# Reading an Antibody Interface, One Mutation at a Time

The target is an unannotated protein from Nocardioides sp.

Target sequence: MNQDGAPILLVAEDDPDLLELLVAALRMTGHEVLAARDGMQALALLRSRPIDLAVLDVLMPRMTGLEVVREVRSDRSIDQPVLLMLSALCSRSDVRAGLIAGADDYLAKPFDLGELIDRVDVLLTERAVSVPSI

Starting antibody, heavy and light variable domains, numbered sequentially along each chain: VH: EVQLVESGGGLVRPGRSLRLSCTVSGFSLSKTMISWVRQAPGKGLEWISFIEAKRGGGTKEYAASVKGRFTISRDDSKNIAYLQMNSLKTEDTAVYYCTRTVVFMTNKKEQYITAVWGQGTTVTVSS VL: DIQMTQSPSSLSASVGDRVTITCRTSQDIYNSLAWYQQKPGKAPKLLIFDARLELTGVPSRFSGSGSGTVFTLTISSLQPEDFAAYYCQQSPTAQNTFGQGTRLEIK

Structure prediction before any mutation:
């Protein structure tokens, strides 16, 4: 969360114009939204910012979304975010591989923008409920 | 950034032909839906043609005002789209914009958003 | 064909004014409408898509609303840089027809 208590989202997508539209759509729901054009940029932001949820395209240049998930889940210095994957690769084995790597959820491409927004809201609500107060 | 640069505009007599080019950089043309939009002097924007990305089946469509005279095409290996304009008329005088259309879904229906515009190339059709 | 009608066709306003531009469509297009700004001698620029979603870098004074067949673009407090032409565009079909435009001029 940022200093105002709003969730911080990351969107990682190699198509720059689709990325701009996704960022705009998610910002209109009241979130701070960070953008990455590849997996390496995504990982750098996940390490340097308190990101609550990341939307990661599976197929990205330089570093895949699955590689990002593995790096994030193995890094003890990161406040662990919700990881939502976007993938055209929707076989049971592909989804299972992503969940084993540590992804929290999948959304198949082509996806509906409304479905993305709704899934993000559900995942953020589940995160807030399931995080124990200490 | 995705950039679109038009070229090939100029002065041409009615009945002649002209070929416009649109060079795409910053993203692959093979993943890109290209549309042409024109604007006559002092007038509004008129959509005239699109060509879908290869994955979308490569479908082409034309406005009634240019159908049968204009042909849109693409060479993905060169990252160049083309607009072949035949049988030009004085009413074809305009600035011609190459545009990138981004396709996505909302409410289970496709939307087509003109996300990127070139700077335009001027075509003047005059005796 | 989806016909797009903007009103007004031109508008004079002062800095600080609230301005509303209306776009009417010949058939129900749900939320599938985009707004563009065009300054003289420049290419158009996307401001808003899906009726109300603002692109990054669009000032918060711009807002879009409406659904179905009637849509509005509102500028809540007009600035000098906002004097331009504005176009709506239907986005449910790839044959992306535009409204005829609205010219916003200094009073």
């Amino acid at each position: 969360m940022n200093q105002d208590g709003a969730p911080i989202l990351l969107v990682a997508e190699d198509d720059p114009d689709l990325l701009e539209l996704l960022v705009a759509a998610l910002r209109m729901t009241g979130h701070e939204v960070l953008a990455a054009r590849d997996g390496m940029q995504a990982l750098a932001l996940l390490r340097s910012r308190p990101i609550d949820l990341a939307v990661l395209d599976v197929l990205m240049p330089r570093m895949t979304g699955l590689e990002v998930v593995r790096e994030v889940r193995s890094d003890r210095s990161i406040d662990q975010p919700v990881l939502l994957m976007l993938s055209a690769l929707c076989s049971r084995s592909d989804v299972r591989a992503g969940l084993i790597a540590g992804a929290d959820d999948y959304l198949a491409k082509p996806f509906d923008l409304g479905e993305l927004i709704d899934r993000v809201d559900v995942l953020l609500t589940e995160r807030a409920v399931s995080v124990p107060s200490i | 950034e995705v950039q679109l640069v038009e070229s090939g505009g100029g002065l041409v007599r009615p009945g002649r032909s002209l070929r416009l080019s649109c060079t795409v950089s910053g993203f692959s043309l093979s993943k890109t839906m290209i549309s042409w939009v024109r604007q006559a002097p002092g007038k509004g924007l008129e959509w005239i043609s699109f060509i879908e990305a290869k994955r979308g089946g490569g479908t082409k469509e034309y406005a009634a005002s240019v159908k049968g005279r204009f042909t849109i095409s693409r060479d993905d290996s060169k990252n160049i789209a083309y607009l072949q304009m035949n049988s030009l008329k004085t009413e074809d005088t305009a600035v011609y914009y190459c545009t990138r259309t981004v396709v996505f879904m909302t409410n289970k229906k496709e939307q087509y958003i003109t996300a990127v515009w070139g700077q335009g190339t001027t075509v003047t059709v005059s005796s | 064909d989806i016909q797009m009608t903007q009103s007004p066709s031109s508008l004079s306003a002062s800095v600080g004014d609230r301005v509303t531009i209306t776009c009417r469509t010949s058939q129900d297009i749900y939320n599938s409408l985009a707004w563009y700004q065009q300054k003289p001698g420049k290419a158009p620029k996307l401001l808003i898509f899906d009726a109300r979603l603002e692109l990054t870098g669009v000032p918060s004074r711009f807002s879009g609303s409406g659904s179905g067949t009637v849509f509005t673009l509102t500028i809540s407090s007009l600035q000098p840089e906002d004097f331009a032409a504005y176009y709506c565009q239907q986005s449910p079909t790839a044959q992306n027809t535009f409204g005829q435009g609205t010219r916003l001029e200094i009073k």

Every structure and every binding outcome here is a computed estimate, and none has been tested in the laboratory.

## Light-chain F49→G / L55→F

Q: Light-chain F49, a framework residue, packs on the target's L21. Light-chain L55, in CDR-L2, packs on target E20 and L21. Is F49→G / L55→F deleterious to binding of the target?

A: Yes, strongly deleterious by prediction, so the starting design remains the current lead. Neither new residue is placed reliably, which leaves no contacts to interpret. Glycine has no side chain to cover L21, a likely part of the problem, but the two mutations can't be separated.

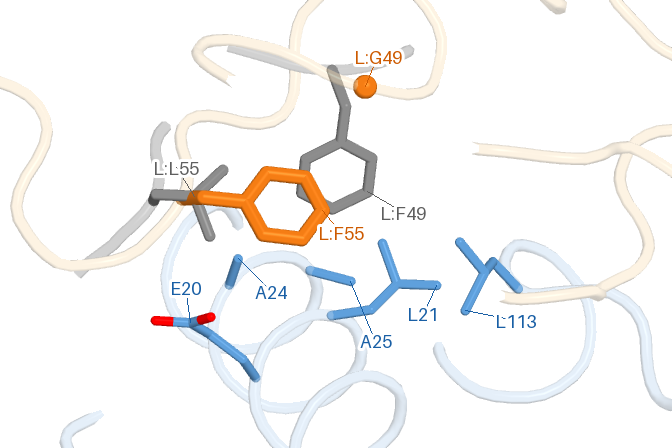
Light-chain L55→F and F49→G near target E20, L21, A24, A25 and L113, with old side chains gray, new ones orange and target residues blue. Each close-up shows one of several predicted models, with close polar atoms joined by dashes; the discussion ignores those that don't recur across predictions.

## Heavy-chain F104→W / N107→R

Q: Both residues sit in CDR-H3. F104 packs on target L21 and L113, while N107 uses its backbone to hydrogen-bond D112. Does F104→W / N107→R undermine what the current lead already does well against the target?

A: Yes, the model expects it to undermine binding badly, and the lead stands. The pose is too uncertain to show what either residue does. Tryptophan's extra bulk may be hard to fit here, though arginine could equally be at fault.

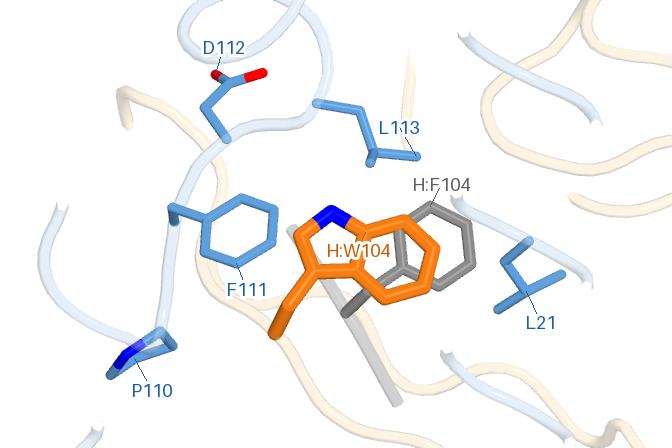
Heavy-chain F104→W beside target L21, P110, F111, D112 and L113.

## Heavy-chain M105→W / light-chain L55→Y

Q: Heavy-chain M105, in CDR-H3, packs on target P110 and D112 and shares a backbone-to-backbone hydrogen bond with L113. Light-chain L55 packs on E20 and L21. Is the M105→W / L55→Y variant a poorer binder of the target than the current lead?

A: Yes, a poorer binder by prediction; the lead is kept. W105 retains P110 and the backbone bond but loses D112, and Y55 still covers E20 and L21. Elsewhere, heavy-chain V102 loses L18 and light-chain T56 loses its hydrogen bond to R27. These losses plausibly explain the drop, without showing which mutation causes them.

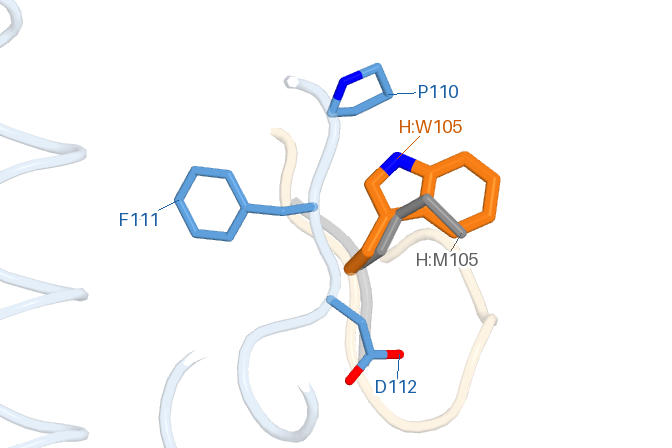
Heavy-chain M105→W beside target P110, F111 and D112.

## Heavy-chain I113→N / light-chain E54→V

Q: Heavy-chain I113, in CDR-H3, packs on target L21. Light-chain E54, in CDR-L2, only grazes A24 and M28. Is the I113→N / E54→V variant worth pursuing for binding?

A: No, it is predicted to bind far worse, and the lead is unchanged. N113 has no lasting contact with the target, V54 grazes only A24, and heavy-chain V2 no longer packs on D17. Polar asparagine is probably a poor substitute for isoleucine beside greasy L21, though E54→V may contribute.

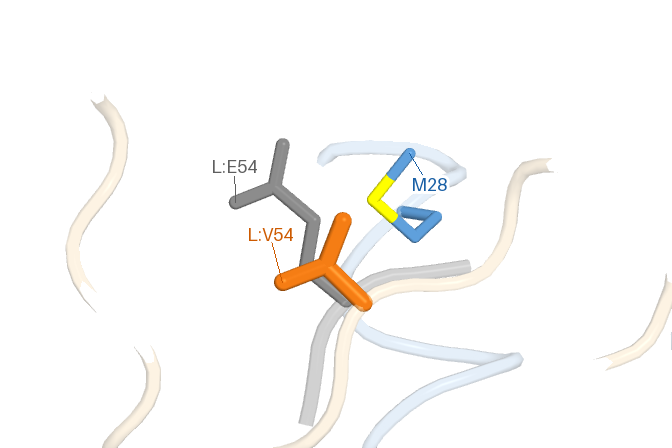
Light-chain E54→V near target M28.

## Heavy-chain V116→I / light-chain R52→Y

Q: Heavy-chain V116, late in CDR-H3, lightly touches target D17. Light-chain R52, in CDR-L2, lightly touches M28. Verdict on V116→I / R52→Y?

A: Detrimental, and severely so, in the model's estimate; the lead holds. Neither replacement can be located with confidence. The original contacts are so slight that they don't explain the size of the fall.

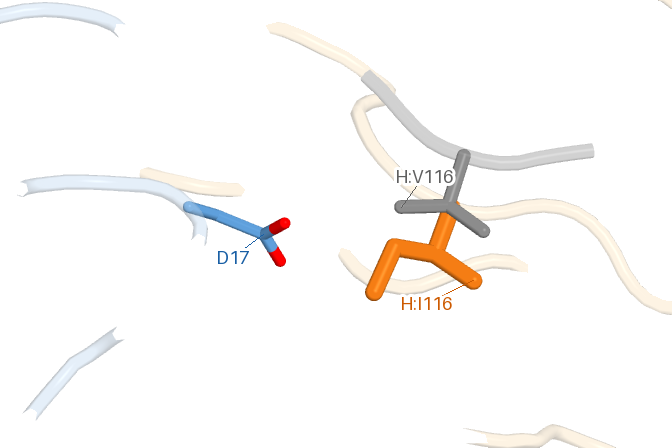
Heavy-chain V116→I near target D17.

## Heavy-chain K109→L / light-chain F49→N

Q: Heavy-chain K109, in CDR-H3, makes no lasting contact with the target. Light-chain F49 packs on L21. What is the expected binding outcome of K109→L / F49→N?

A: Probably much diminished binding, so the lead carries on. Again the model gives no dependable position for either new residue. Asparagine is smaller and more polar than phenylalanine, so it likely covers L21 less well, but K109→L can't be cleared of blame.

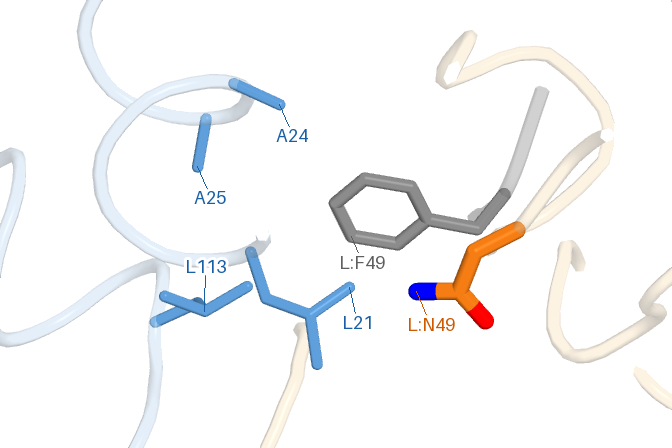
Light-chain F49→N near target L21, A24, A25 and L113.

## Heavy-chain F27→L / light-chain R52→P

Q: Heavy-chain F27, in CDR-H1, packs on target D14, D15 and P16. Light-chain R52 lightly touches M28. Is F27→L / R52→P deleterious to binding of the target?

A: Yes, deleterious by prediction, and the lead stays put. L27 loses its hold on all three residues, and heavy-chain V2 stops packing on D17. P52 still touches M28 lightly. Leucine lacks the flat aromatic ring that probably suits this patch, although the mutations were made together.

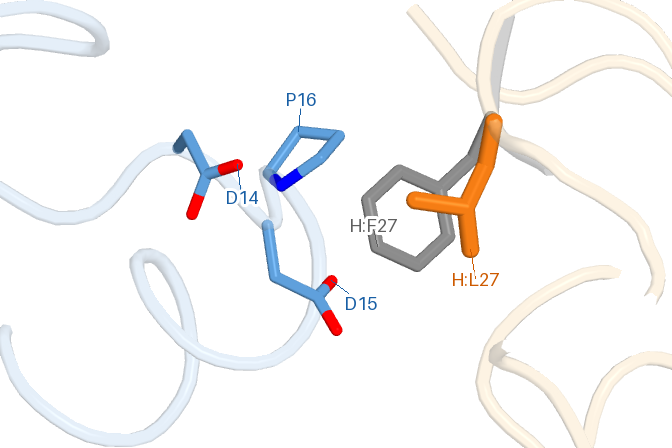
Heavy-chain F27→L near target D14, D15 and P16.

## Heavy-chain A115→G / light-chain L55→A

Q: Heavy-chain A115, in CDR-H3, packs on target D17. Light-chain L55 packs on E20 and L21. Does A115→G / L55→A undermine what the current lead already does well against the target?

A: Yes, it is predicted to undermine it severely, and the lead is retained. The modelled placement of both residues is unreliable. Both mutations trim away nonpolar side chain, which likely costs packing, but their shares are unknown.

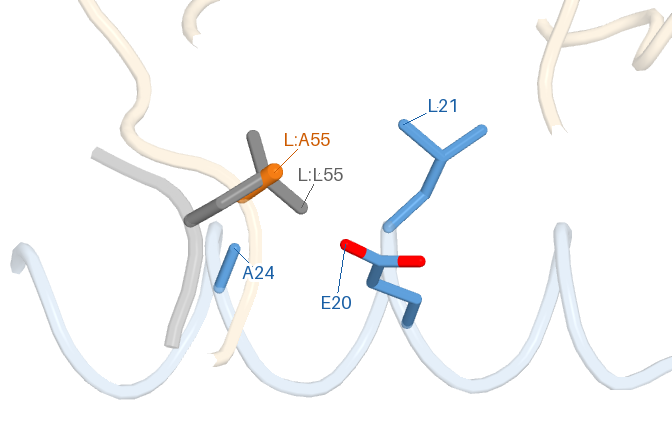
Light-chain L55→A near target E20, L21 and A24.

## Heavy-chain A115→V

Q: Here heavy-chain A115, which packs on target D17, changes alone. Is the A115→V variant a poorer binder of the target than the current lead?

A: No, it is predicted to be a better binder, and it becomes the current lead. V115 keeps D17 and adds L21. That comes despite V102 losing D17 and T106 losing L113, both in the heavy chain. Valine's larger nonpolar side chain probably pays for those losses by covering L21.

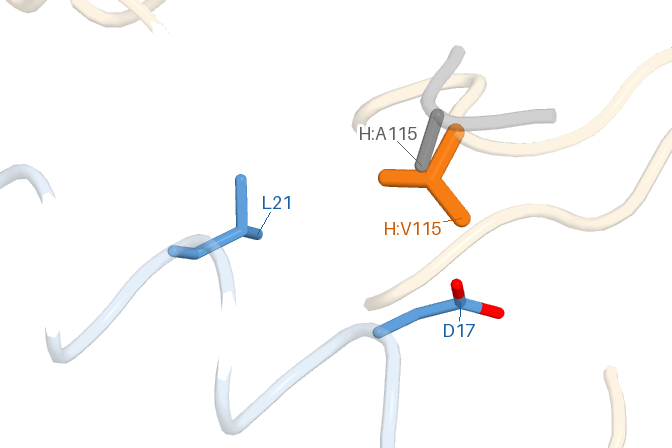
Heavy-chain A115→V near target D17 and L21.

## Heavy-chain V102→Y

Q: In the current lead, heavy-chain V102, in CDR-H3, packs on target L21. Is the V102→Y variant worth pursuing for binding?

A: No, it is predicted to bind worse, so the V115 design remains the lead. Y102 reaches both L18 and L21, and light-chain R52 now packs on M28, yet heavy-chain F27 loses P16. More contacts don't mean a better prediction here; tyrosine's bulk and polar hydroxyl may fit this spot poorly.

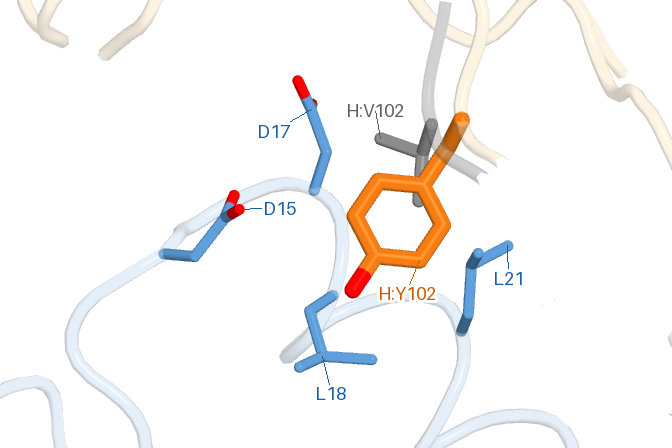
Heavy-chain V102→Y near target D15, D17, L18 and L21.

## Heavy-chain V115→N / light-chain R52→T

Q: Heavy-chain V115 packs on target D17 and L21, and light-chain R52 lightly touches M28. Verdict on V115→N / R52→T?

A: Detrimental, by prediction; the lead keeps V115. N115 gains a hydrogen bond to E20 but gives up its packing on D17 and L21. T52 touches M28 as lightly as before, while heavy-chain V102 regains D17 and T106 regains L113. Swapping nonpolar cover for a polar contact is probably a poor trade here, with R52→T an untested partner.

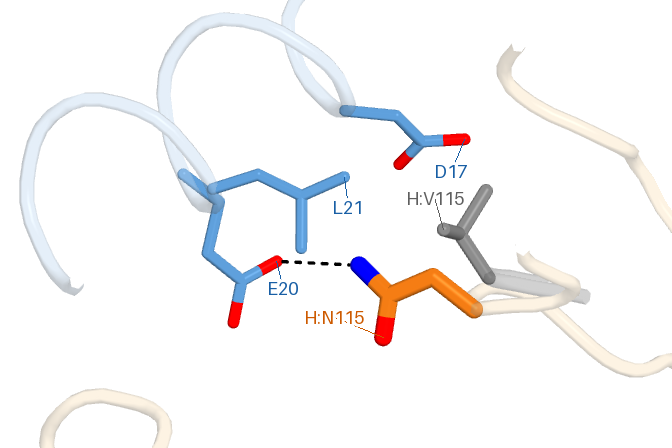
Heavy-chain V115→N near target D17, E20 and L21.

## Heavy-chain F27→W / T106→S

Q: In the current lead, heavy-chain F27 packs on target D15 and P16, while T106, in CDR-H3, grazes D112 and L113. What is the expected binding outcome of F27→W / T106→S?

A: Probably improved binding, and this design becomes the current lead. W27 packs on D14 as well as D15 and P16; S106 grazes the same two residues as before. Tryptophan's broader aromatic surface is the likelier source of the gain, but the pair was never split.

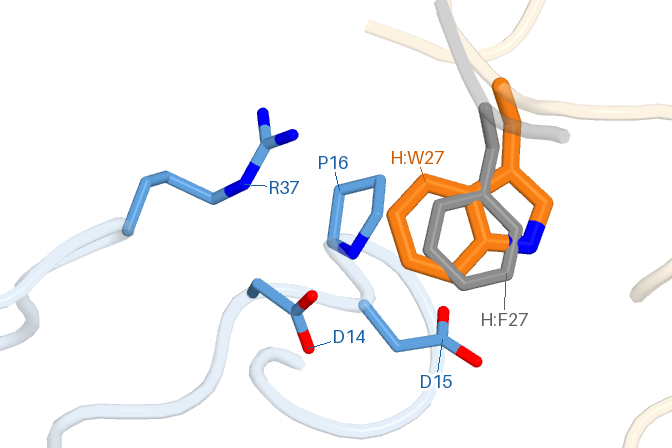
Heavy-chain F27→W near target D14, D15, P16 and R37.

## Heavy-chain V102→I

Q: Heavy-chain V102 still packs on target L21. Is V102→I deleterious to binding of the target?

A: No, it is predicted to be neutral, so the lead keeps V102. I102 holds L21 and adds D17, without a matching gain. The two side chains are similar, nonpolar and close in size, which may be why they perform alike.

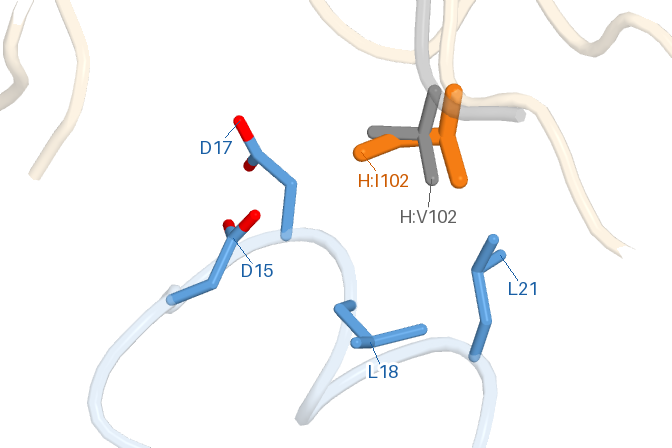
Heavy-chain V102→I near target D15, D17, L18 and L21.

## Heavy-chain F104→L / light-chain L53→I

Q: In the current lead, heavy-chain F104 packs on target L21. Light-chain L53, in CDR-L2, packs on A25 and M28. Does F104→L / L53→I undermine what the current lead already does well against the target?

A: No, it is predicted to build on it, and it becomes the current lead. L104 keeps L21, and I53 adds A24 to A25 and M28, although light-chain F49 loses A24. Both positions stay nonpolar against a largely nonpolar surface, which likely helps; which mutation matters more is unknown.

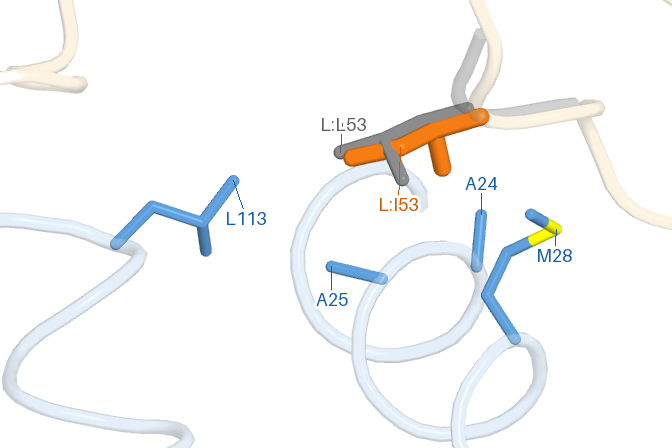
Light-chain L53→I near target A24, A25, M28 and L113.

## Heavy-chain R100→H / light-chain D50→T

Q: Heavy-chain R100, in CDR-H3, forms a salt bridge with target D15 and D17 and packs on D17. Light-chain D50, in CDR-L2, lightly touches L113. Is the R100→H / D50→T variant a poorer binder of the target than the current lead?

A: Yes, a far poorer binder by prediction, and the lead stands. H100 keeps D17, with a hydrogen bond and packing, but loses the salt bridge. T50 touches L113 as before. New heavy-chain contacts, including a K31 salt bridge with D14, don't compensate. Histidine usually carries less positive charge than arginine, a likely handicap beside two aspartates, though D50→T may matter too.

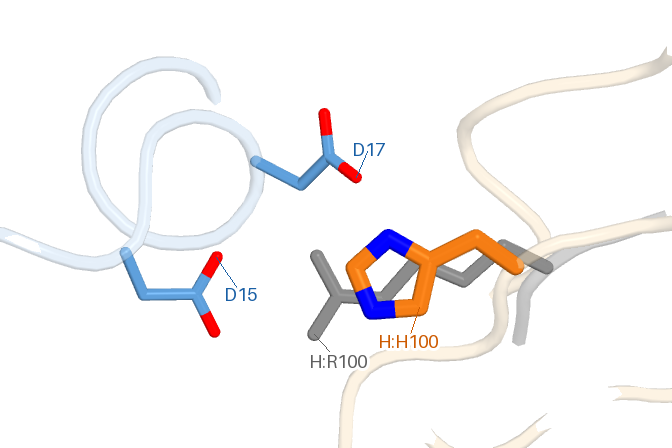
Heavy-chain R100→H near target D15 and D17.

## Light-chain S32→G

Q: Light-chain S32, in CDR-L1, has no lasting contact with the target. Is the S32→G variant worth pursuing for binding?

A: Not for binding; it is predicted to be essentially unchanged, and the lead keeps S32. G32 makes no lasting contact either, though heavy-chain V102 gains L18. A position away from the target probably has little direct say in binding.

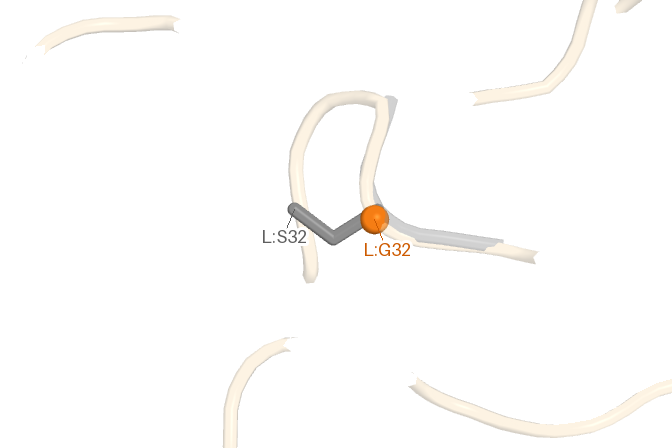
Light-chain S32→G, with no target residue close enough to be drawn.

## The best design

The overall best is the lead carrying heavy-chain F27→W, F104→L, T106→S and A115→V with light-chain L53→I. It is predicted to bind far better than the starting antibody.

Best design sequence: VH: EVQLVESGGGLVRPGRSLRLSCTVSGWSLSKTMISWVRQAPGKGLEWISFIEAKRGGGTKEYAASVKGRFTISRDDSKNIAYLQMNSLKTEDTAVYYCTRTVVLMSNKKEQYITVVWGQGTTVTVSS VL: DIQMTQSPSSLSASVGDRVTITCRTSQDIYNSLAWYQQKPGKAPKLLIFDARIELTGVPSRFSGSGSGTVFTLTISSLQPEDFAAYYCQQSPTAQNTFGQGTRLEIK

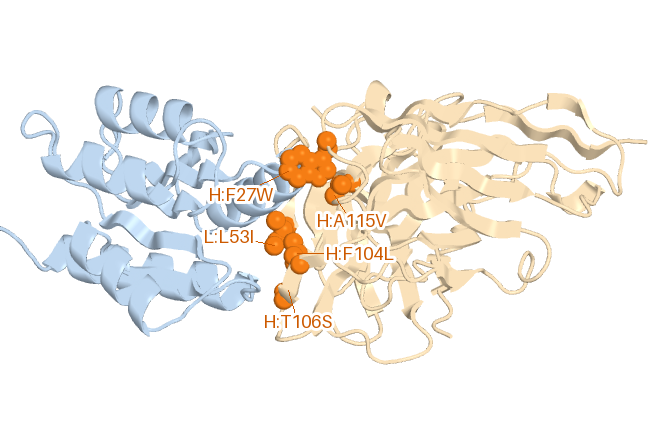
The whole final complex, with the target pale blue, the binder pale orange and the side chains that differ from the start shown as orange spheres.

## What this target wants from a binder

The predictions favor a nonpolar core around target L21, ringed by charged and backbone contacts. In the heavy chain, position 115 has the clearest lesson: valine beats alanine on its own, while glycine and asparagine fare worse in paired changes. Position 102 suits valine or isoleucine, not tyrosine. Position 104 accepts leucine, and position 113 seems to need a nonpolar side chain.

At heavy-chain 27, a large aromatic looks best against D14, D15 and P16. At 100, arginine suits the acidic pair D15 and D17. Heavy-chain M105, N107 and K108 hold D112 and L113 partly through their backbones, so the shape of that loop probably matters as well as its side chains.

In the light chain, the predictions favor keeping phenylalanine at 49 and leucine at 55, and a branched nonpolar residue at 53 against A24, A25 and M28. T56 adds a hydrogen bond to R27.

What to avoid is stripping nonpolar bulk or placing polar groups near L21, weakening the positive charge at heavy-chain 100, and assuming that a bigger side chain or an extra contact must help. Apart from heavy-chain 102 and 115 and light-chain 32, these lessons rest on paired mutations and remain tentative.